Interviewer: How does an antibody grip a mostly extended stretch of protein where methionines and a phenylalanine sit among charged side chains and exposed backbone? That is the problem on heat-shock protein HslJ from Psychromonas sp. psych-6C06.

The target sequence: MRTIKMKFASIALLSVSTLLFACSNEANNIAPLALKDIQKQWQLTSIDGKTLETESTLSIDEQAKASGNLGCNNFFGVVELDTNKVRIDKMGSTRKMCEPQVNDIEMSVSSTLSNWSEVSIKDQQLLLTGDKHTLTYSLK

The starting antibody Fv: VH: QVQLVQSGAEVKKPGSSVKVSCKASGYTFTDYYINWVRQAPGQGLEWIGQIDLDDGKANYNAKFQGRVTITVDKSTTTAYMELSSLRSEDTAVYFCAGPDIEEEGTIKEYWGQGTTVTVSS VL: DIQMTQSPSSLSASVGDRVTITCKASQDIIKYLAWYQQKPGKAPKFLIYYADNPQWGVPDRFSGSGSGTDFTLTISSLQPEDFATYFCQQLWYGGLTFGQGTKLEIK

Folding the sequences together gives this model.
Amino acid sequence: MRTIKMKFASIALLSVSTLLFACSNEANNIAPLALKDIQKQWQLTSIDGKTLETESTLSIDEQAKASGNLGCNNFFGVVELDTNKVRIDKMGSTRKMCEPQVNDIEMSVSSTLSNWSEVSIKDQQLLLTGDKHTLTYSLK
Amino acid sequence: QVQLVQSGAEVKKPGSSVKVSCKASGYTFTDYYINWVRQAPGQGLEWIGQIDLDDGKANYNAKFQGRVTITVDKSTTTAYMELSSLRSEDTAVYFCAGPDIEEEGTIKEYWGQGTTVTVSS
Amino acid sequence: DIQMTQSPSSLSASVGDRVTITCKASQDIIKYLAWYQQKPGKAPKFLIYYADNPQWGVPDRFSGSGSGTDFTLTISSLQPEDFATYFCQQLWYGGLTFGQGTKLEIK
């Protein structure tokens, strides 16, 4: 199993001064994502702010294995989480030919998932911001 | 276990048609697809087309559009590839192939044994 | 259609050699590329999916790399059973085309 390291918020930056109280308050507002925070079943709701009609899913299990559907093809891989970035390593998918519009969705999703993307959770939505696309998932 | 078993060798005259079958056993037929690929003697692999086993929609290499029909019979778990207006250059071994996804999330791809089609006068 | 060009067309190598075969796509296919091994008289065998993921049961000496348009299959220490022809295939769209093949001969 791959070990995921999360950096704790920079509370200690004020330890040189007598302002440790202020650092503790700010650290409690924003915590780094842990793998358990994303180990859920997700449904893709938008790409670059545009809502989808096509079903696309991402599930992450207890062993950090990813699986789901890109739009018509199934995929799998292993989640790597490093601070505030995520990718699916060793990603593979089935090779069915899809309708053109679905193929474009699969391209955007697979390229974002297979490369390092910034990851955050906002309002119970999982946001992946890659080089070219931003994916928004909601809990399934 | 998963097997793709193809029909036997065929000898055909130019201008005729051939229909090759590919029977799947041990396969989750409705969730996947079958590719058809051929290989002329001493040559590389050439993709002919693909059929979605659930909805029966086929996609073809443009080179074969108009001469090839790929179909599926769900009741017998058999895919078919029919090539019409045969020419000598259609002499090849014809393969069917399809994926299987194991429960551990790995992909395996299974190939039929091949069907030799010889087109000669 | 997306065209796939393999290099070299053939090569000779000795047992224990490191062998590299390349495949170039005519347009960006991300990592939608597969590698196949075919021995004489046999059906092709699927080796690598999504450019760099070995299929189950493929020996560790086989690896794939690349993305976009340039892809590589590497055999780190050639074995006698690796004598075969190797094909890449694009899986992006428009016909799922194969490269022309690379024939690997054992010296």

Designer: It needs both nonpolar contact and polar partners. The structures and effects here are all computed, and none has been confirmed by experiment. Numbering runs sequentially along each chain, and residues without a chain label belong to the target.

Interviewer: Take heavy-chain T30S and E102S. Neither original residue touches the target consistently.

Designer: The pair is predicted to be beneficial and becomes the running best. Neither serine makes steady contact, but heavy-chain Ile101 gains Phe76, light-chain Tyr32 rests against Ser110, and light-chain Trp92 reaches Glu106. Any effect is presumably indirect.

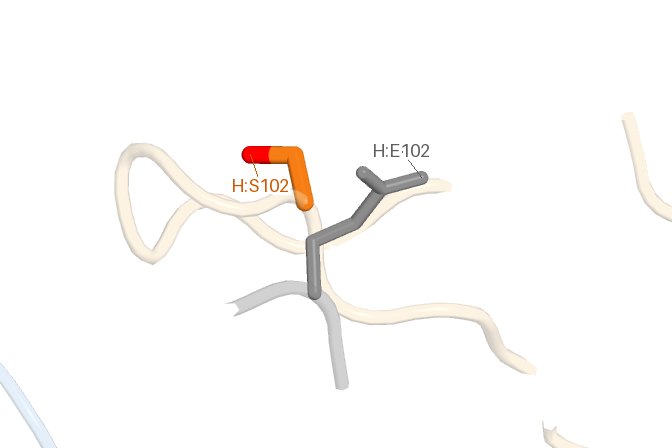
Heavy-chain E102S, with the old side chain gray and the new one orange; target residues, blue in these close-ups, are too distant to appear. In every panel, a dashed line is a polar contact in that particular model; only those that persist from model to model count as bonds in the text.

Interviewer: What about light-chain I30M and Y32D? Ile30 lies against Met107, Ser110 and Ser111, while Tyr32 touches Arg95 and hydrogen-bonds to Ser110.

Designer: They are predicted to be neutral and are not kept. The methionine retains Met107 and Ser111, but the aspartate has no steady partner. The tyrosine's hydrogen bond may therefore be dispensable.

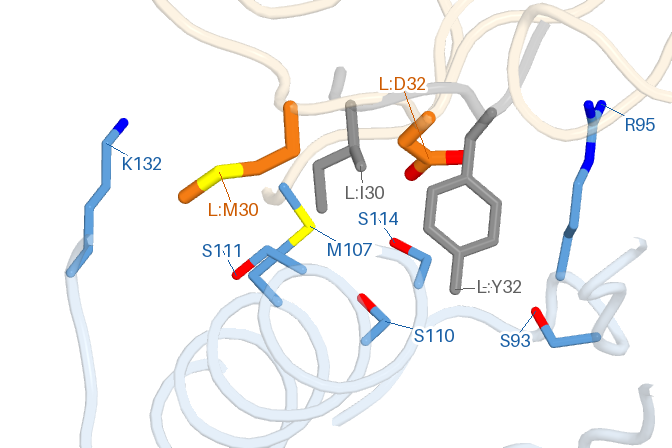
Light-chain I30M and Y32D near Arg95, Met107, Ser110 and Ser111.

Interviewer: Consider heavy-chain Q50D and I107W with light-chain W92Y. The glutamine hydrogen-bonds to the backbone of Arg95 and Met97, the isoleucine touches Phe76, and the tryptophan meets Arg95, Glu106 and Met107.

Designer: This mutant scores far below the running best. Heavy-chain Trp107 touches Phe76 and Arg95, and light-chain Tyr92 trades its Arg95 bond for bonds to Asn103 and Asp104. Heavy-chain Asp50 bonds only to Met97. Losing two hydrogen bonds to Arg95 may outweigh the gains.

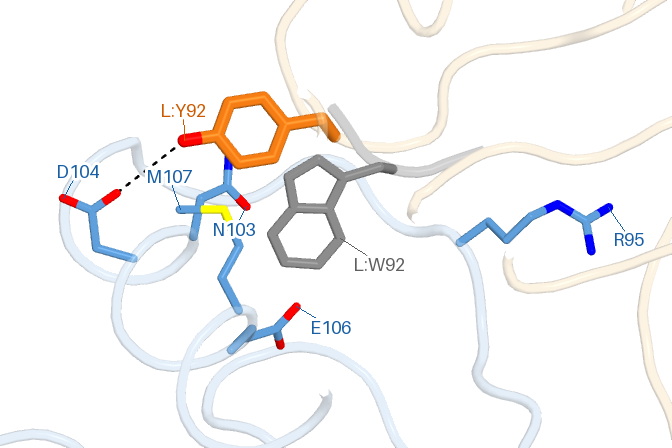
Light-chain W92Y with Arg95, Asn103, Asp104 and Met107.

Interviewer: And heavy-chain I107Y, at that Phe76 contact, with light-chain Y50G, where the tyrosine covers Met91?

Designer: The combination is predicted to be deleterious. The new tyrosine still meets Phe76, but the glycine hardly reaches Met91. Uncovering that nonpolar side chain is a plausible cost.

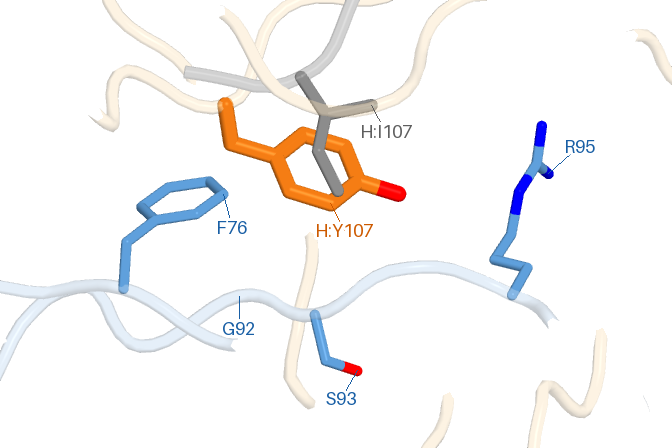
Heavy-chain I107Y beside Phe76, Ser93 and Arg95.

Interviewer: Suppose we combine heavy-chain Y33L and Q50K with light-chain G94Y. Tyr33 lies along Thr94 to Lys96 and, like Gln50, bonds to Arg95's backbone. The glycine only grazes Met97.

Designer: That scores far below the running best, with no reliable binding arrangement predicted. Leucine's side chain cannot hydrogen-bond, and lysine brings positive charge toward Arg95 and Lys96, though these explanations remain guesses.

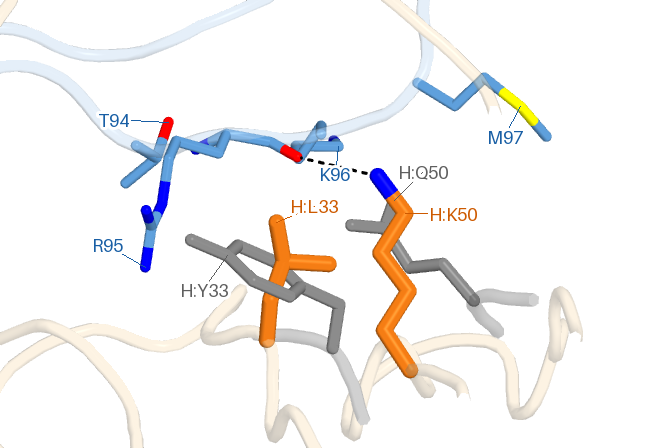
Heavy-chain Y33L and Q50K beside Thr94, Arg95, Lys96 and Met97.

Interviewer: How about heavy-chain Y32F and light-chain L91I? The tyrosine has no steady contact, while the leucine touches Arg95 and bonds to it through its own backbone.

Designer: The prediction is deleterious. The phenylalanine also lacks a partner, and the isoleucine keeps the contact without the bond. Branching close to the backbone may disturb the local geometry.

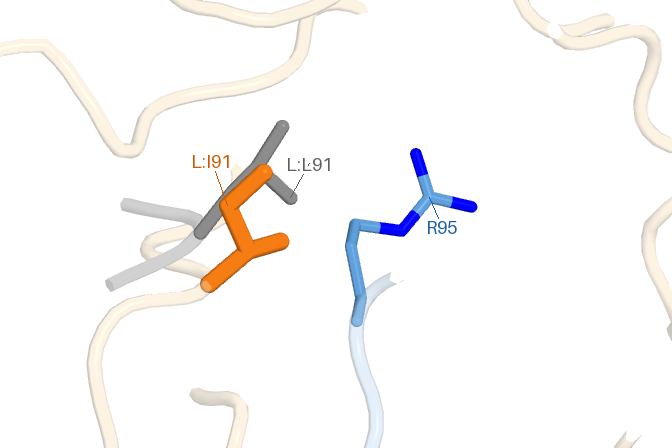
Light-chain L91I next to Arg95.

Interviewer: What of heavy-chain Y33Q with light-chain Y50V, replacing the rings on Thr94 to Lys96 and on Met91?

Designer: It scores below the running best. The glutamine preserves the bond to Arg95's backbone but otherwise touches only Lys96. The valine still meets Met91, and heavy-chain Ile107 loses Phe76. A hydrogen bond alone may not replace a ring's broad surface.

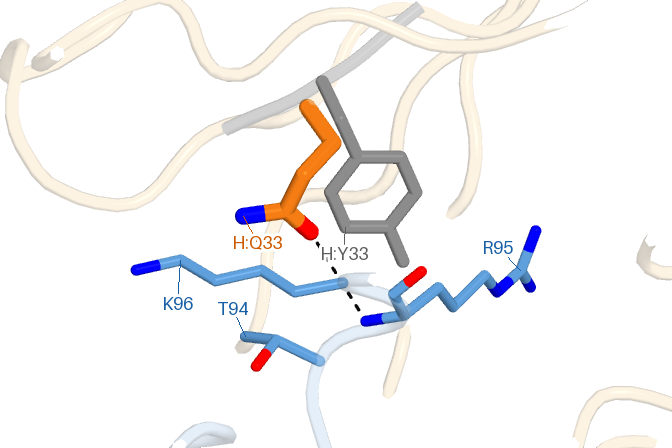
Heavy-chain Y33Q alongside Thr94, Arg95 and Lys96.

Interviewer: Take heavy-chain I107R with light-chain N53S. The isoleucine sits on Phe76, and the asparagine skims Lys90 and Met91.

Designer: This is predicted to be strongly deleterious, and the complex is too uncertain to assign contacts. A positive charge may be ill suited to a nonpolar spot near Arg95.

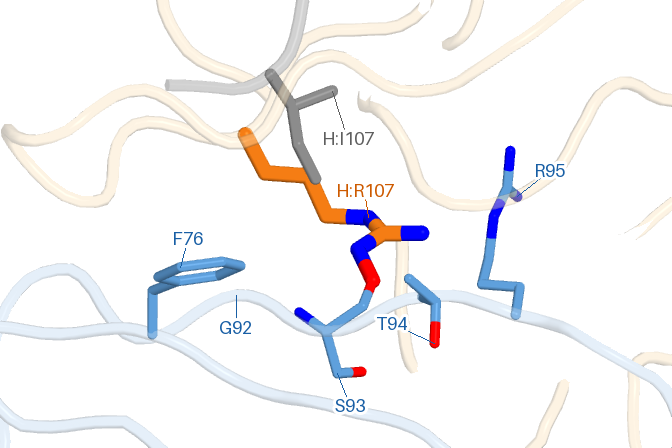
Heavy-chain I107R near Phe76, Ser93 and Arg95.

Interviewer: Now heavy-chain Y33T with light-chain D28S and L96I. The tyrosine spans Thr94 to Lys96, the aspartate brushes Met107 and Lys132, and the leucine touches Met97.

Designer: The mutant scores below the running best. The threonine keeps only Lys96, losing the backbone bond, and neither new light-chain residue makes steady contact. Thinner coverage from Thr94 to Met97 is a likely cause.

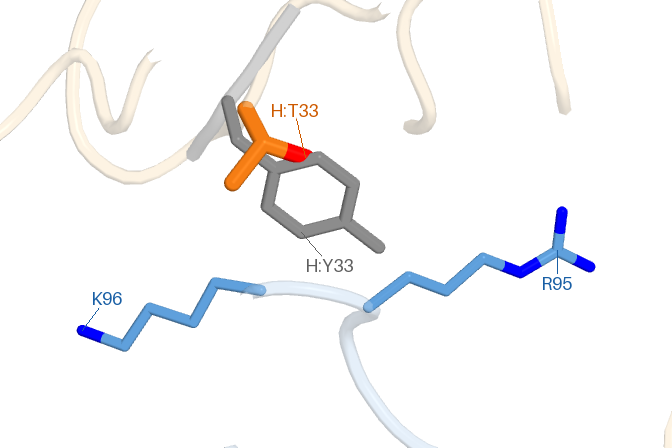
Heavy-chain Y33T with Arg95 and Lys96, the old binder laid onto the new pose.

Interviewer: What happens with heavy-chain T106S and light-chain Y32F and G94V? The threonine grazes Phe76, the tyrosine touches Arg95 and bonds to Ser110, and the glycine just reaches Met97.

Designer: They score far above the running best and are carried forward. The serine still grazes Phe76, the phenylalanine meets Met91 and Ser114, and the valine touches Arg95 and Met97. Light-chain Lys31 gains a salt bridge to Asp89, and light-chain Tyr50 adds Asp89 and Lys90, although some contacts with Phe76, Glu106 and Met107 disappear. Better nonpolar cover for Met91 and Met97 may explain the gain, but no single mutation can be credited.

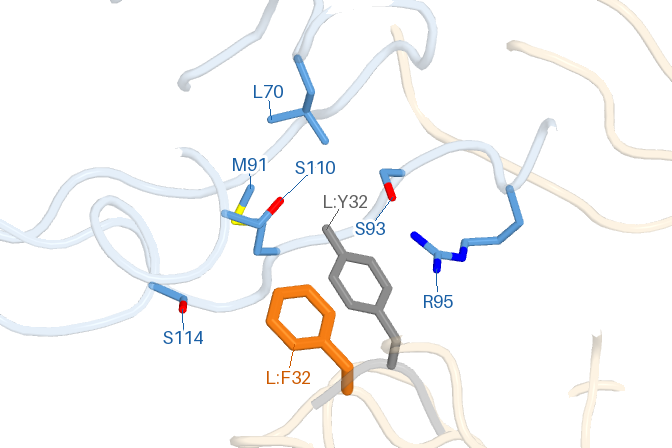
Light-chain Y32F among Met91, Arg95, Ser110 and Ser114.

Interviewer: Consider heavy-chain K57E with light-chain Y50L and N53H. The lysine pairs with Glu99, the tyrosine spans Asp89 to Met91, and the asparagine touches Lys90.

Designer: The predicted effect is strongly deleterious, with no dependable placement of the antibody. Charge reversal could turn attraction to Glu99 into repulsion, and losing the ring may add to the cost.

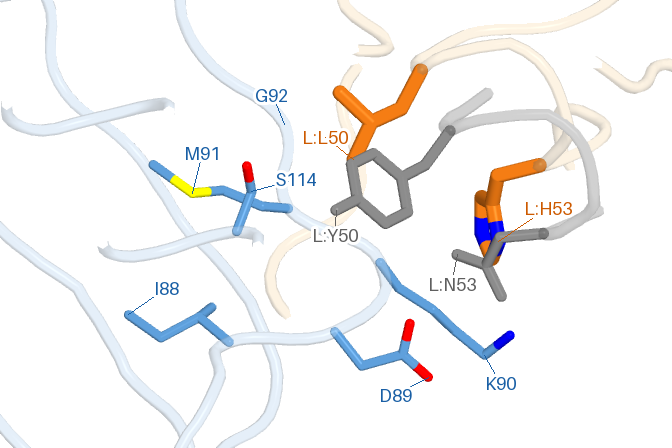
Light-chain Y50L and N53H near Asp89, Lys90 and Met91.

Interviewer: And light-chain Y49K with Y50K? The first tyrosine touches Phe76 and Gly92, the second Asp89 to Met91.

Designer: This pair scores far below the running best and yields no trustworthy complex. Lysines probably make poor substitutes for flat rings over Phe76 and Met91, especially with Lys90 nearby.

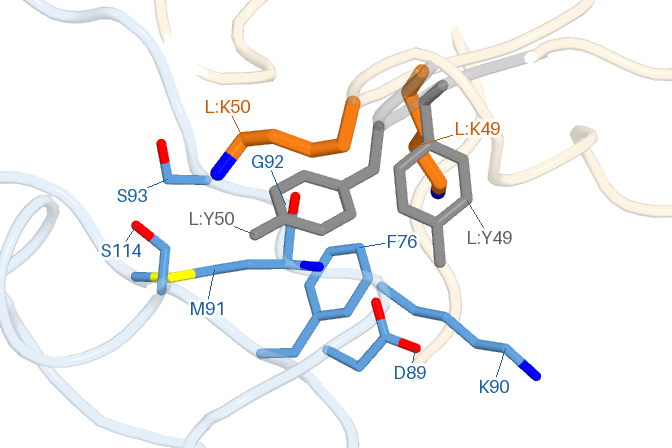
Light-chain Y49K and Y50K near Phe76, Lys90 and Met91, laid onto the earlier design's pose.

Interviewer: How about heavy-chain I107L and light-chain N53T? The isoleucine touches Phe76 and Ser93, and the asparagine Lys90.

Designer: They are predicted to be beneficial, giving a new running best. The leucine keeps Phe76, the threonine keeps Lys90, and heavy-chain Ile101 regains Phe76. Two aliphatic side chains may fit around that ring better this way.

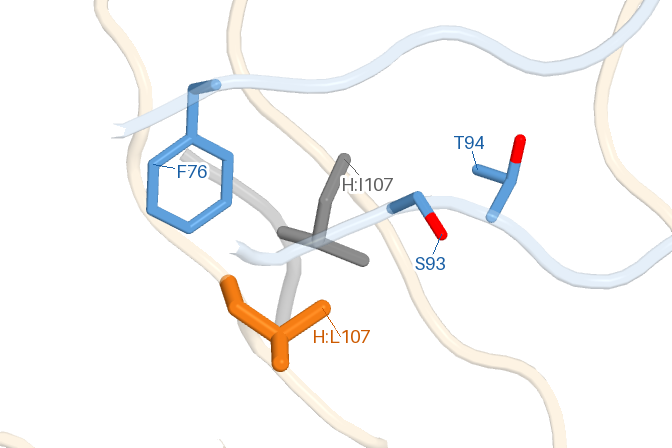
Heavy-chain I107L with Phe76, Ser93 and Thr94.

Interviewer: Take heavy-chain Q50E with light-chain F32I and Y93E. The glutamine bonds to the backbone of Arg95 and Met97, the phenylalanine meets Met91 and Ser114, and the tyrosine touches Met107.

Designer: The result scores far below the running best, and its binding geometry is unresolved. Glutamate cannot donate a hydrogen bond as glutamine does, which may matter against backbone. Two rings also leave their methionine partners.

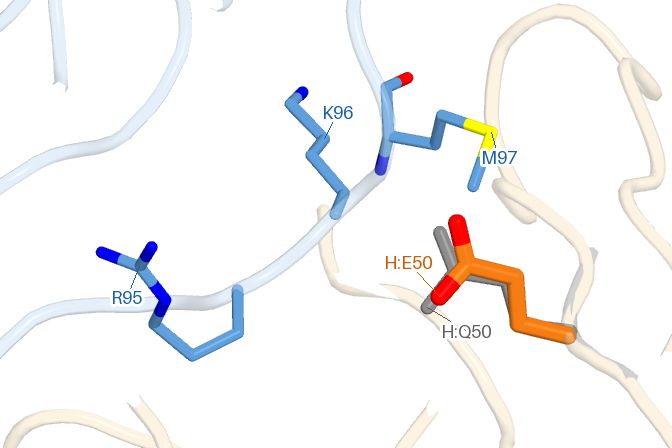
Heavy-chain Q50E beside Arg95, Lys96 and Met97, laid onto the earlier design's pose.

Interviewer: What about heavy-chain N59G and light-chain Y49F? The asparagine touches Met97, and the tyrosine Phe76, Met91 and Gly92.

Designer: This mutant is predicted to be neutral, so the running best stands. The phenylalanine retains all three contacts, suggesting that the hydroxyl adds little. The glycine hardly touches Met97, but heavy-chain Gln50 moves against it, perhaps compensating.

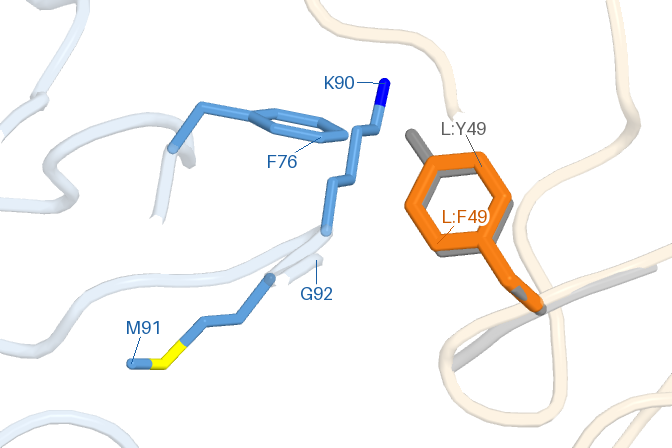
Light-chain Y49F with Phe76, Met91 and Gly92.

Interviewer: And heavy-chain I101Y and G105V with light-chain F32L? The isoleucine touches Phe76, Ser93 and Thr94, the glycine skims Phe76, and the phenylalanine meets Met91 and Ser114.

Designer: Together they are predicted to be strongly deleterious. The tyrosine keeps only Thr94, the valine still only skims Phe76, and the leucine merely brushes Ser110. Reduced packing on Phe76 and Met91 is a likely reason.

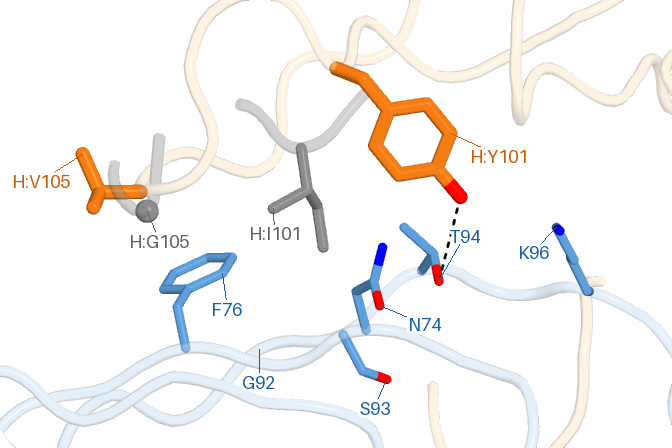
Heavy-chain I101Y and G105V near Phe76, Ser93 and Thr94.

Interviewer: Which design comes out best overall?

Designer: The one carrying heavy-chain T30S, E102S, T106S and I107L with light-chain Y32F, N53T and G94V. It scores far above the start, and its interface is predicted with confidence.

Its sequence: VH: QVQLVQSGAEVKKPGSSVKVSCKASGYTFSDYYINWVRQAPGQGLEWIGQIDLDDGKANYNAKFQGRVTITVDKSTTTAYMELSSLRSEDTAVYFCAGPDISEEGSLKEYWGQGTTVTVSS VL: DIQMTQSPSSLSASVGDRVTITCKASQDIIKFLAWYQQKPGKAPKFLIYYADTPQWGVPDRFSGSGSGTDFTLTISSLQPEDFATYFCQQLWYVGLTFGQGTKLEIK

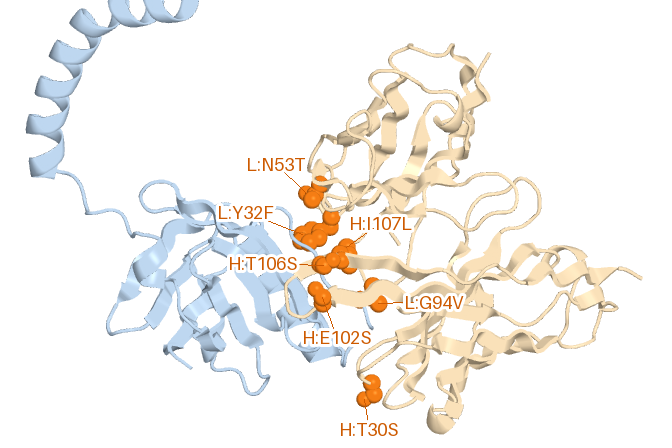
The final complex, with the target pale blue, the binder pale orange and side chains that differ from the start as orange spheres.

Interviewer: So what does this target want?

Designer: Mutations always come in groups here, so individual preferences are inferences. Along Thr94 to Met97, the predictions favor heavy-chain Tyr33 for its ring and hydrogen bond, the neutral amide of heavy-chain Gln50, and backbone bonds to Arg95 from light-chain Leu91 and Trp92. They favor aliphatic heavy-chain Ile101 and Leu107 on Phe76, aromatic rings at light-chain positions 32, 49 and 50 around Met91, and compact light-chain Val94 on Met97. Complementary charges complete the site: heavy-chain Asp52 with Lys96, heavy-chain Lys57 with Glu99, and light-chain Lys31 with Asp89.

The predictions argue against charging heavy-chain position 50, putting bulk or charge at heavy-chain position 107, reversing the charge facing Glu99, and giving up the rings of heavy-chain Tyr33 or light-chain Tyr50.